# Mutating an antibody Fv against a DUF4177 protein

Our target was a DUF4177 domain-containing protein from Bacteroidota: MTRFEYKVLDVPAKGFFGGKINYQELADKLNTLGADGWELVSSTDTNMYEGASRGIILILKRPINN

Our starting Fv, numbered sequentially along each chain: VH: EVKLLESGPGLVAPSESLSITCTISGFSLTKYAISWIRQPPGKGLEWLGVIWPKGYTYFNSLFKSRLSITRDNSKSQVFLEMDSLQTDDTAMYYCAKDREATTLYYWGQGTSVTVSS VL: EIVMTQSPKFMSTSIGDRVNITCKATQNVYNNVTWYQQKPGQSPQALIFLVYRRRTGVPARFTGSGSGTDFTLTINNVKSEDLADYFCLQDVQDELTFGSGTKLEIK

Computed backbone of the complex, before any changes:
Amino acid sequence: MTRFEYKVLDVPAKGFFGGKINYQELADKLNTLGADGWELVSSTDTNMYEGASRGIILILKRPINN
Amino acid sequence: EVKLLESGPGLVAPSESLSITCTISGFSLTKYAISWIRQPPGKGLEWLGVIWPKGYTYFNSLFKSRLSITRDNSKSQVFLEMDSLQTDDTAMYYCAKDREATTLYYWGQGTSVTVSS
Amino acid sequence: EIVMTQSPKFMSTSIGDRVNITCKATQNVYNNVTWYQQKPGQSPQALIFLVYRRRTGVPARFTGSGSGTDFTLTINNVKSEDLADYFCLQDVQDELTFGSGTKLEIK
């Protein structure tokens, strides 16, 4: 039975008013993490409330090999 | 086998620039990120910055204006440069690499830098 | 910047004791906490990653716990070789921050 470990990363958006995530930079980070066995499971928008910073949460998993 | 080795100038005069080289083996800089960390004598660890496989750099916000990280992939070397040194920049300087789920798992032995007026 | 407030700064203990070292983050770091041990004259070495996962070769008397903003490294049955500085680290974002460190001495 394959078990998984998970980690959560917080990628803050650039620019306060709906600033854009640099998608090439994000892809390059995901490929680096993939080299260490991490698989992206889900991402979600961290919508601000009353002007709080915006970003995206990444949830990744990798197998526990034991 | 993964190895990292720092080499630097040892002694630097105040207001001058620091340049430290991290020489790596056992992995490719085109696939793995390298971080720099320092430790002033008798004090804690300070993460300085990182260079990612595609060349993106991120820095500790307290040092960002004075830091540069570059590399030469063909020589398997990463370079840390810091401007406008003062005596409180005296520290052991390390380079380090992640392993799987463990952040900063492989460390060099460090190189000592003294800023003396 | 996410600040990791580590305590205590200094602890003197006896062989066989149980020691707790804490880190508190200024915002949620989820499970992105790694604990390091640095023995005198050596580079830091990872002990525990993802809050509670022990690195291969780390004795079971080292345990990690916590979530969100509050994290603890526990050393049970302290031994003389545990004389070291201990640090937490968060890596939830691109800028990494260490805790200020805990010096553990053995009476």

Every structure and outcome here was computed, and none comes from an assay.

## Heavy-chain Y56H and light-chain D91W

Heavy-chain Y56 lay against target E25 and D28, hydrogen-bonding to D28, while light-chain D91 grazed target K7 and L9. This mutant gave a loss in predicted affinity, so we kept the starting design. Its pose was uncertain, but removing an acid near a lysine may have been unhelpful.

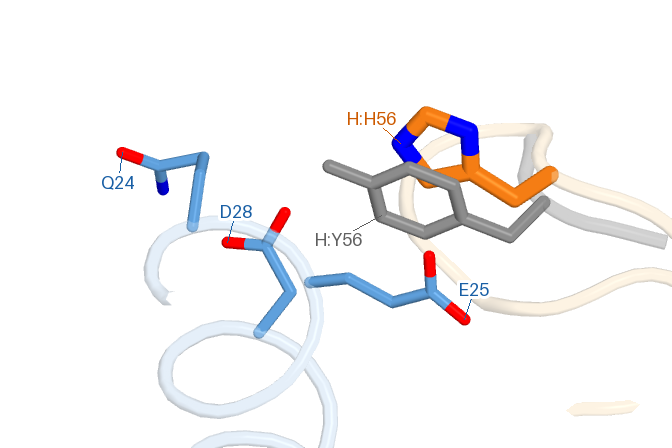
Heavy-chain Y56H overlaid on the earlier pose near target Q24, E25 and D28, with the old side chain gray, the new orange and the target blue. Throughout, dashed lines are the polar contacts of just the one model drawn; a bond that most other predictions lack is treated as absent in the text.

## Heavy-chain Y32F and light-chain N32Y

Heavy-chain Y32 brushed target D36, and light-chain N32 hydrogen-bonded to the backbone of target V8. With both mutations in place, the binder appeared to underperform the best design so far. No reliable pose emerged; perhaps tyrosine was too bulky beside the target strand.

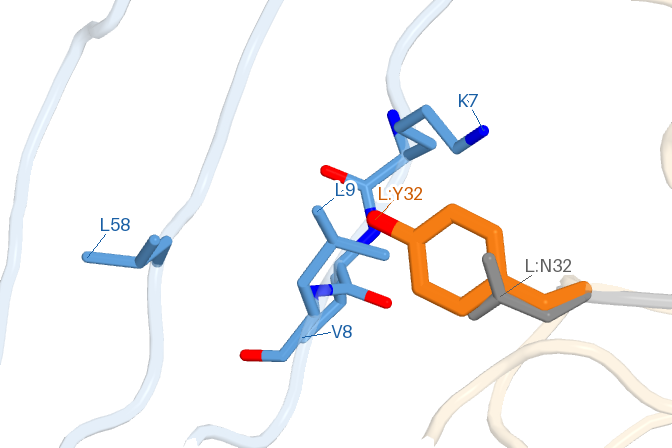
Light-chain N32Y overlaid on the earlier pose near target K7, V8 and L9.

## Heavy-chain W52F and Y56F, light-chain Y30D and F49L

Heavy-chain W52 rested on target K29 and T32, and Y56 on target E25 and D28. Light-chain Y30 covered target V8, and F49 skimmed target E5. This combination was predicted to bind more loosely. It could not be placed with confidence, though aspartate would seem a poor cover for valine.

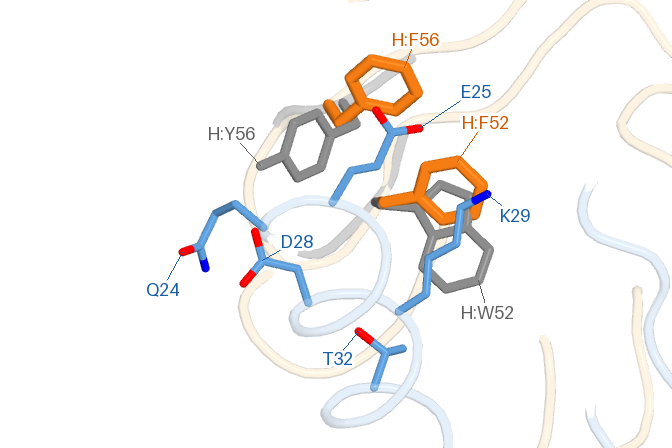
Heavy-chain W52F and Y56F overlaid on the earlier pose near target E25, D28, K29 and T32.

## Heavy-chain Y56H and light-chain L50F

Here the Y56H mutation, beside target E25 and D28, was paired with a change to light-chain L50, which leaned on target E5. Here's what the pair did: it lowered predicted affinity. Without a dependable pose, we could blame neither mutation alone.

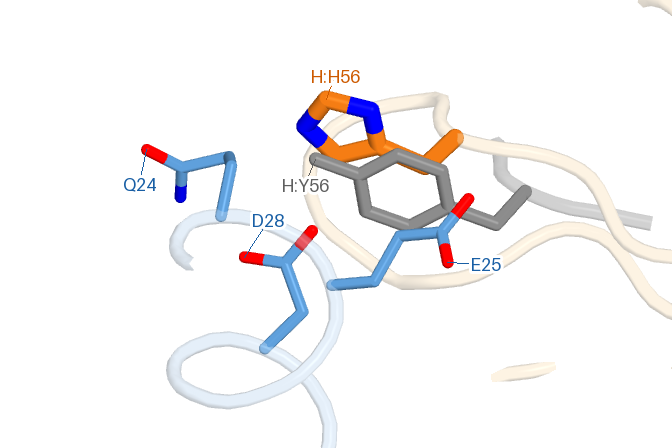
Heavy-chain Y56H with target Q24, E25 and D28.

## Heavy-chain Y56R and light-chain R53P

Heavy-chain Y56 faced the acidic target E25 and D28, and light-chain R53 formed a salt bridge with target E5. The predicted consequence was weakened binding. The pose was unresolved, but proline cannot make that bridge, which may have outweighed any attraction offered by the new arginine.

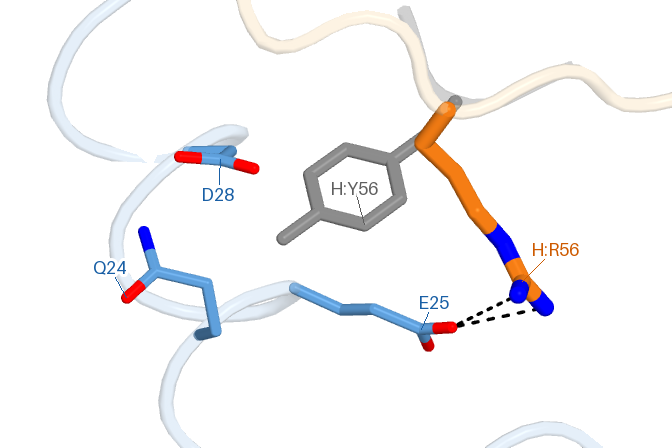
Heavy-chain Y56R with target Q24, E25 and D28.

## Heavy-chain Y32K, light-chain L50W, D91W and V92Y

Heavy-chain Y32 lightly touched target D36. Light-chain L50 met target E5, D91 grazed target K7 and L9, and V92 shared a backbone hydrogen bond with target D10. Predicted binding deteriorated, and the placement was unclear. The added aromatic rings may have crowded the target strand.

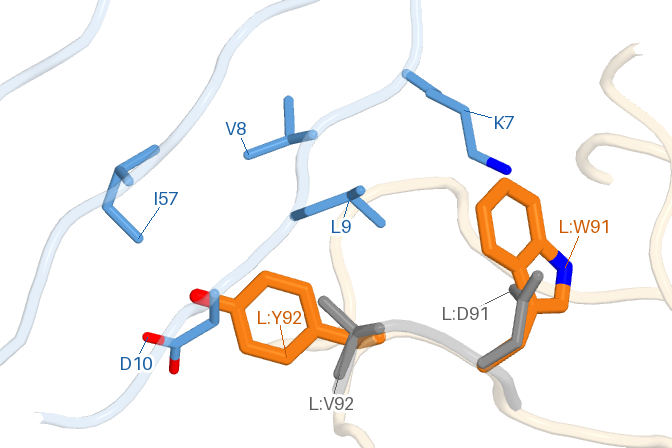
Light-chain V92Y and D91W overlaid on the earlier pose near target K7, V8, L9 and D10.

## Heavy-chain Y32I and light-chain N32W

Again we had heavy-chain Y32 at the edge of target D36, and light-chain N32 bonded to the target V8 backbone. The mutant showed a predicted loss of affinity and no settled pose. As with N32Y, bulk was a plausible culprit, although both mutants also changed heavy-chain Y32.

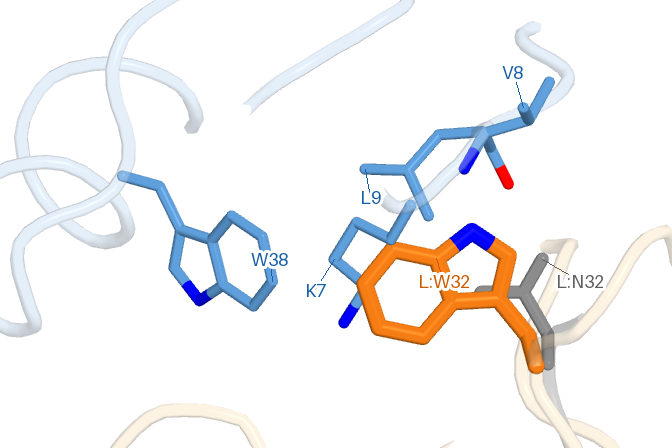
Light-chain N32W overlaid on the earlier pose near target K7, V8 and L9.

## Heavy-chain W52P, P53Y and Y56N, light-chain F49Q

Heavy-chain W52, P53 and Y56 together covered the target helix at E25, D28, K29 and T32, while light-chain F49 skimmed target E5. With these mutations, the binder appeared to fall short of the best design so far. We had no trustworthy pose, but moving a proline and dropping tryptophan could have reshaped CDR-H2.

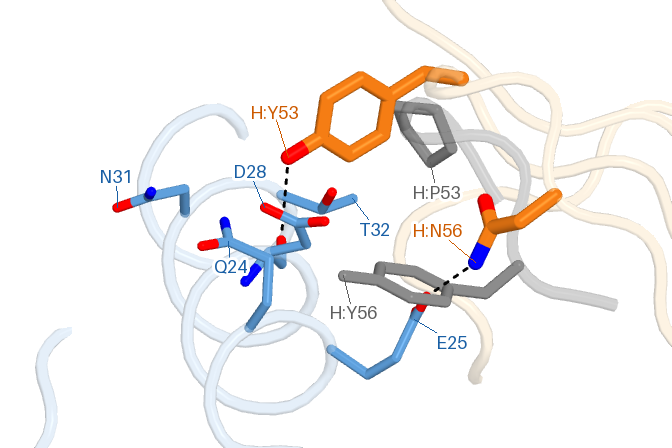
Heavy-chain Y56N and P53Y with target E25, D28 and T32.

## Heavy-chain K31R, P53T, Y56L and Y58G

Heavy-chain K31 brushed target T32, and P53 sat against it. Y56 and Y58 flanked target E25, hydrogen-bonding to target D28 and to target E25 and K29, respectively. This mutant was a looser binder in the prediction. Its position was doubtful, though losing both rings plausibly left the helix poorly covered.

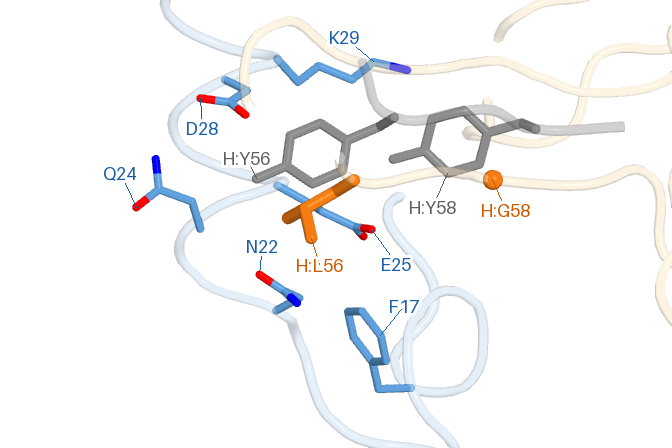
Heavy-chain Y56L and Y58G with target Q24, E25, D28 and K29.

## Heavy-chain P53N and light-chain V92R

Heavy-chain P53 rested on target T32, and light-chain V92 paired backbones with target D10. What did these mutations do? They reduced predicted affinity, leaving the starting design in place. No credible pose was available to explain why.

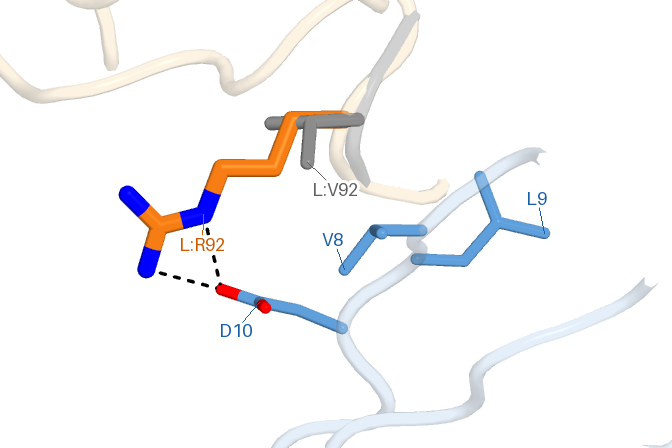
Light-chain V92R with target V8, L9 and D10.

## Heavy-chain K31R, P53A and A101G, light-chain N32S

Heavy-chain K31 grazed target T32, P53 pressed on it, and A101 lay against target W38. Light-chain N32 bonded to the target V8 backbone. The consequence was greatly strengthened predicted binding, and we carried all four mutations forward.

Heavy-chain A53 still touched target T32, and its backbone now hydrogen-bonded to target D28 and T32. The backbones of heavy-chain K54 and G55 also engaged D28. Heavy-chain G101 exchanged the W38 contact for a backbone bond to target D36, Y32 bonded to the target A35 backbone, and R31 remained peripheral. Light-chain S32 kept the V8 bond. Meanwhile, heavy-chain Y56 and Y58 lost their earlier hydrogen bonds.

Small residues probably let the loops approach closely. Alanine offers the backbone NH that proline lacks, but so did the tyrosine, threonine and asparagine tried there, so size or the accompanying mutations likely mattered too. No mutation could claim the gain alone.

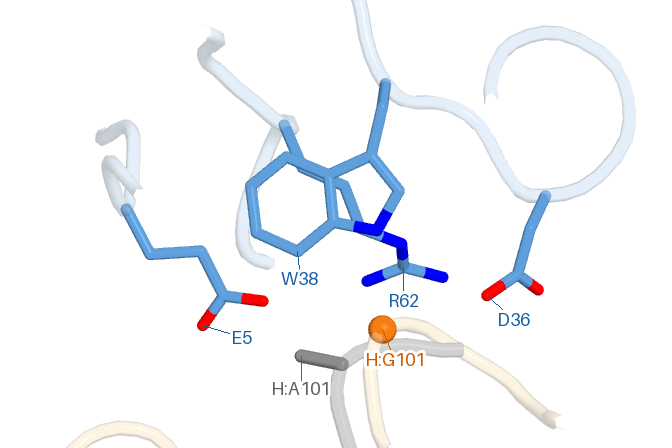
Heavy-chain A101G with target D36, W38 and R62.

## Heavy-chain K54G and R99G

Heavy-chain K54 lay against target D28 and bonded to it through the backbone, while R99 only brushed target D36. Predicted binding improved, and this became the best design so far.

G54 kept the backbone bond, and G99 stayed marginal. Heavy-chain W52 lost contact with target T32, and E100 lost a backbone bond to target R62. The contacts did not explain the gain, though glycine may have eased the loops into shape.

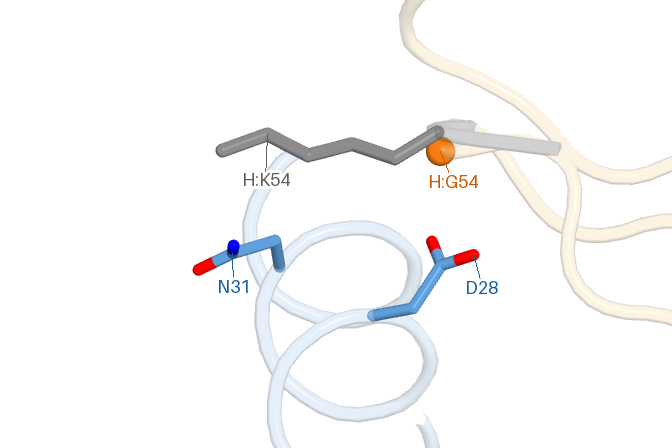
Heavy-chain K54G with target D28 and N31.

## Heavy-chain G101A and T102P, light-chain R55Y and Q93R

Heavy-chain G101 bonded to target D36, which T102 grazed. Light-chain R55 had no lasting target contact, while Q93 hydrogen-bonded to target D10 and touched P12. This mutant gave a large loss in predicted affinity, and we set it aside.

Heavy-chain A101 kept its bond and regained target W38. Light-chain R93 formed a salt bridge with target D10 but left P12. Neither heavy-chain P102 nor light-chain Y55 held a contact. Heavy-chain E100 lost its backbone bond to target D36 and brought its own negative charge close to that acid. A stiffer CDR-H3 may have forced this repulsion.

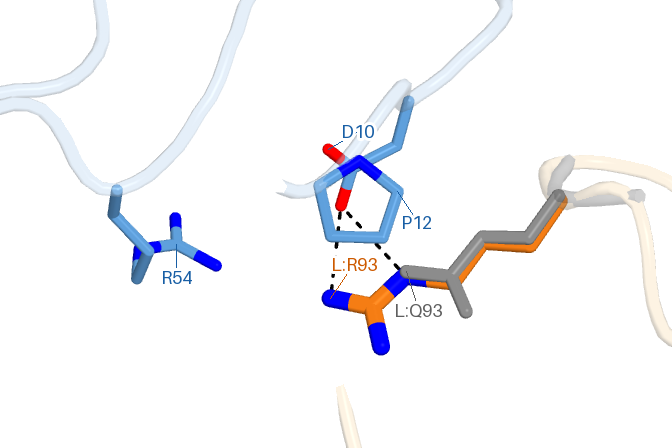
Light-chain Q93R with target D10, P12 and R54.

## Heavy-chain D98P and G101K, light-chain F49L and L50F

Heavy-chain D98 skimmed target D36, and G101 bonded to it. Light-chain F49 and L50 rested on target E5, with L50 also reaching K7. With these mutations in place, the binder appeared far weaker than the best design so far, and had no convincing pose. Lysine or proline may have disturbed the close approach to D36.

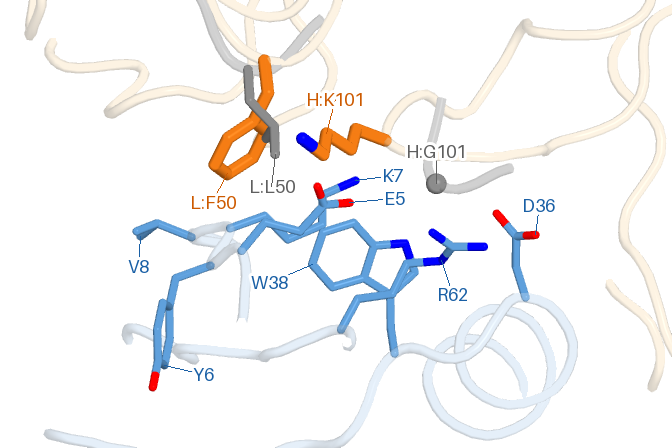
Heavy-chain G101K and light-chain L50F overlaid on the earlier pose near target E5, K7, D36 and W38.

## Heavy-chain A33Y and W52Q, light-chain Y30V and D94Q

Heavy-chain A33 brushed target T32, and W52 covered target E25 and K29. Light-chain Y30 spanned target V8 and I57, and D94 formed a salt bridge with target K29. This mutant was predicted to be a much looser binder, and was not kept.

Heavy-chain Y33 settled against target T32 as A53 lost its packing there, and Q52 scarcely reached target K29. Light-chain V30 touched only target V8, while Q94 hydrogen-bonded to target E25 and K29. These contacts probably could not replace the aromatic surface and the salt bridge.

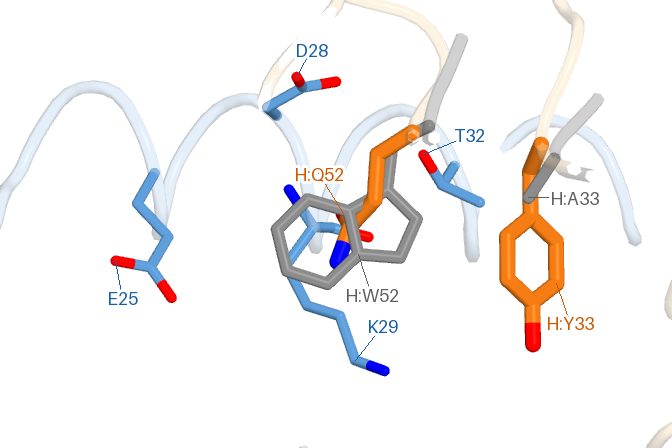
Heavy-chain W52Q and A33Y with target E25, D28, K29 and T32.

## What the target wanted

The best design overall carried heavy-chain K31R, P53A, K54G, R99G and A101G, plus light-chain N32S. It was predicted to bind far better than the start, with moderate confidence in its interface.

Its sequence was: VH: EVKLLESGPGLVAPSESLSITCTISGFSLTRYAISWIRQPPGKGLEWLGVIWAGGYTYFNSLFKSRLSITRDNSKSQVFLEMDSLQTDDTAMYYCAKDGEGTTLYYWGQGTSVTVSS VL: EIVMTQSPKFMSTSIGDRVNITCKATQNVYNSVTWYQQKPGQSPQALIFLVYRRRTGVPARFTGSGSGTDFTLTINNVKSEDLADYFCLQDVQDELTFGSGTKLEIK

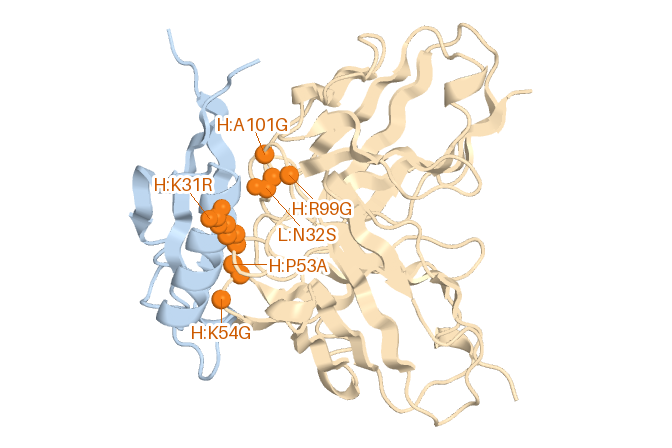
The final complex, with the target pale blue, the binder pale orange and the mutated side chains as orange spheres.

Along the target helix, the predictions favored small heavy-chain residues, A53, G54, G55 and G101, presenting backbone to target D28, T32 and D36. Heavy-chain aromatics Y32, W52 and Y56 supplied the surrounding packing.

Along the target strand, they favored a small polar residue at light-chain 32, which, with N31 and V92, bonded to the backbone of target Y6, V8 and D10. Light-chain Y30 covered target V8 and I57, and Q93 engaged target D10. Light-chain R53, D91 and D94 supplied opposite charges for target E5, K7 and K29.

The predictions argued against bulk at light-chain 32, 50 and 91, proline in CDR-H3, and replacing heavy-chain W52, Y56 or G101. Because every mutant combined mutations, these remain inferences about each position.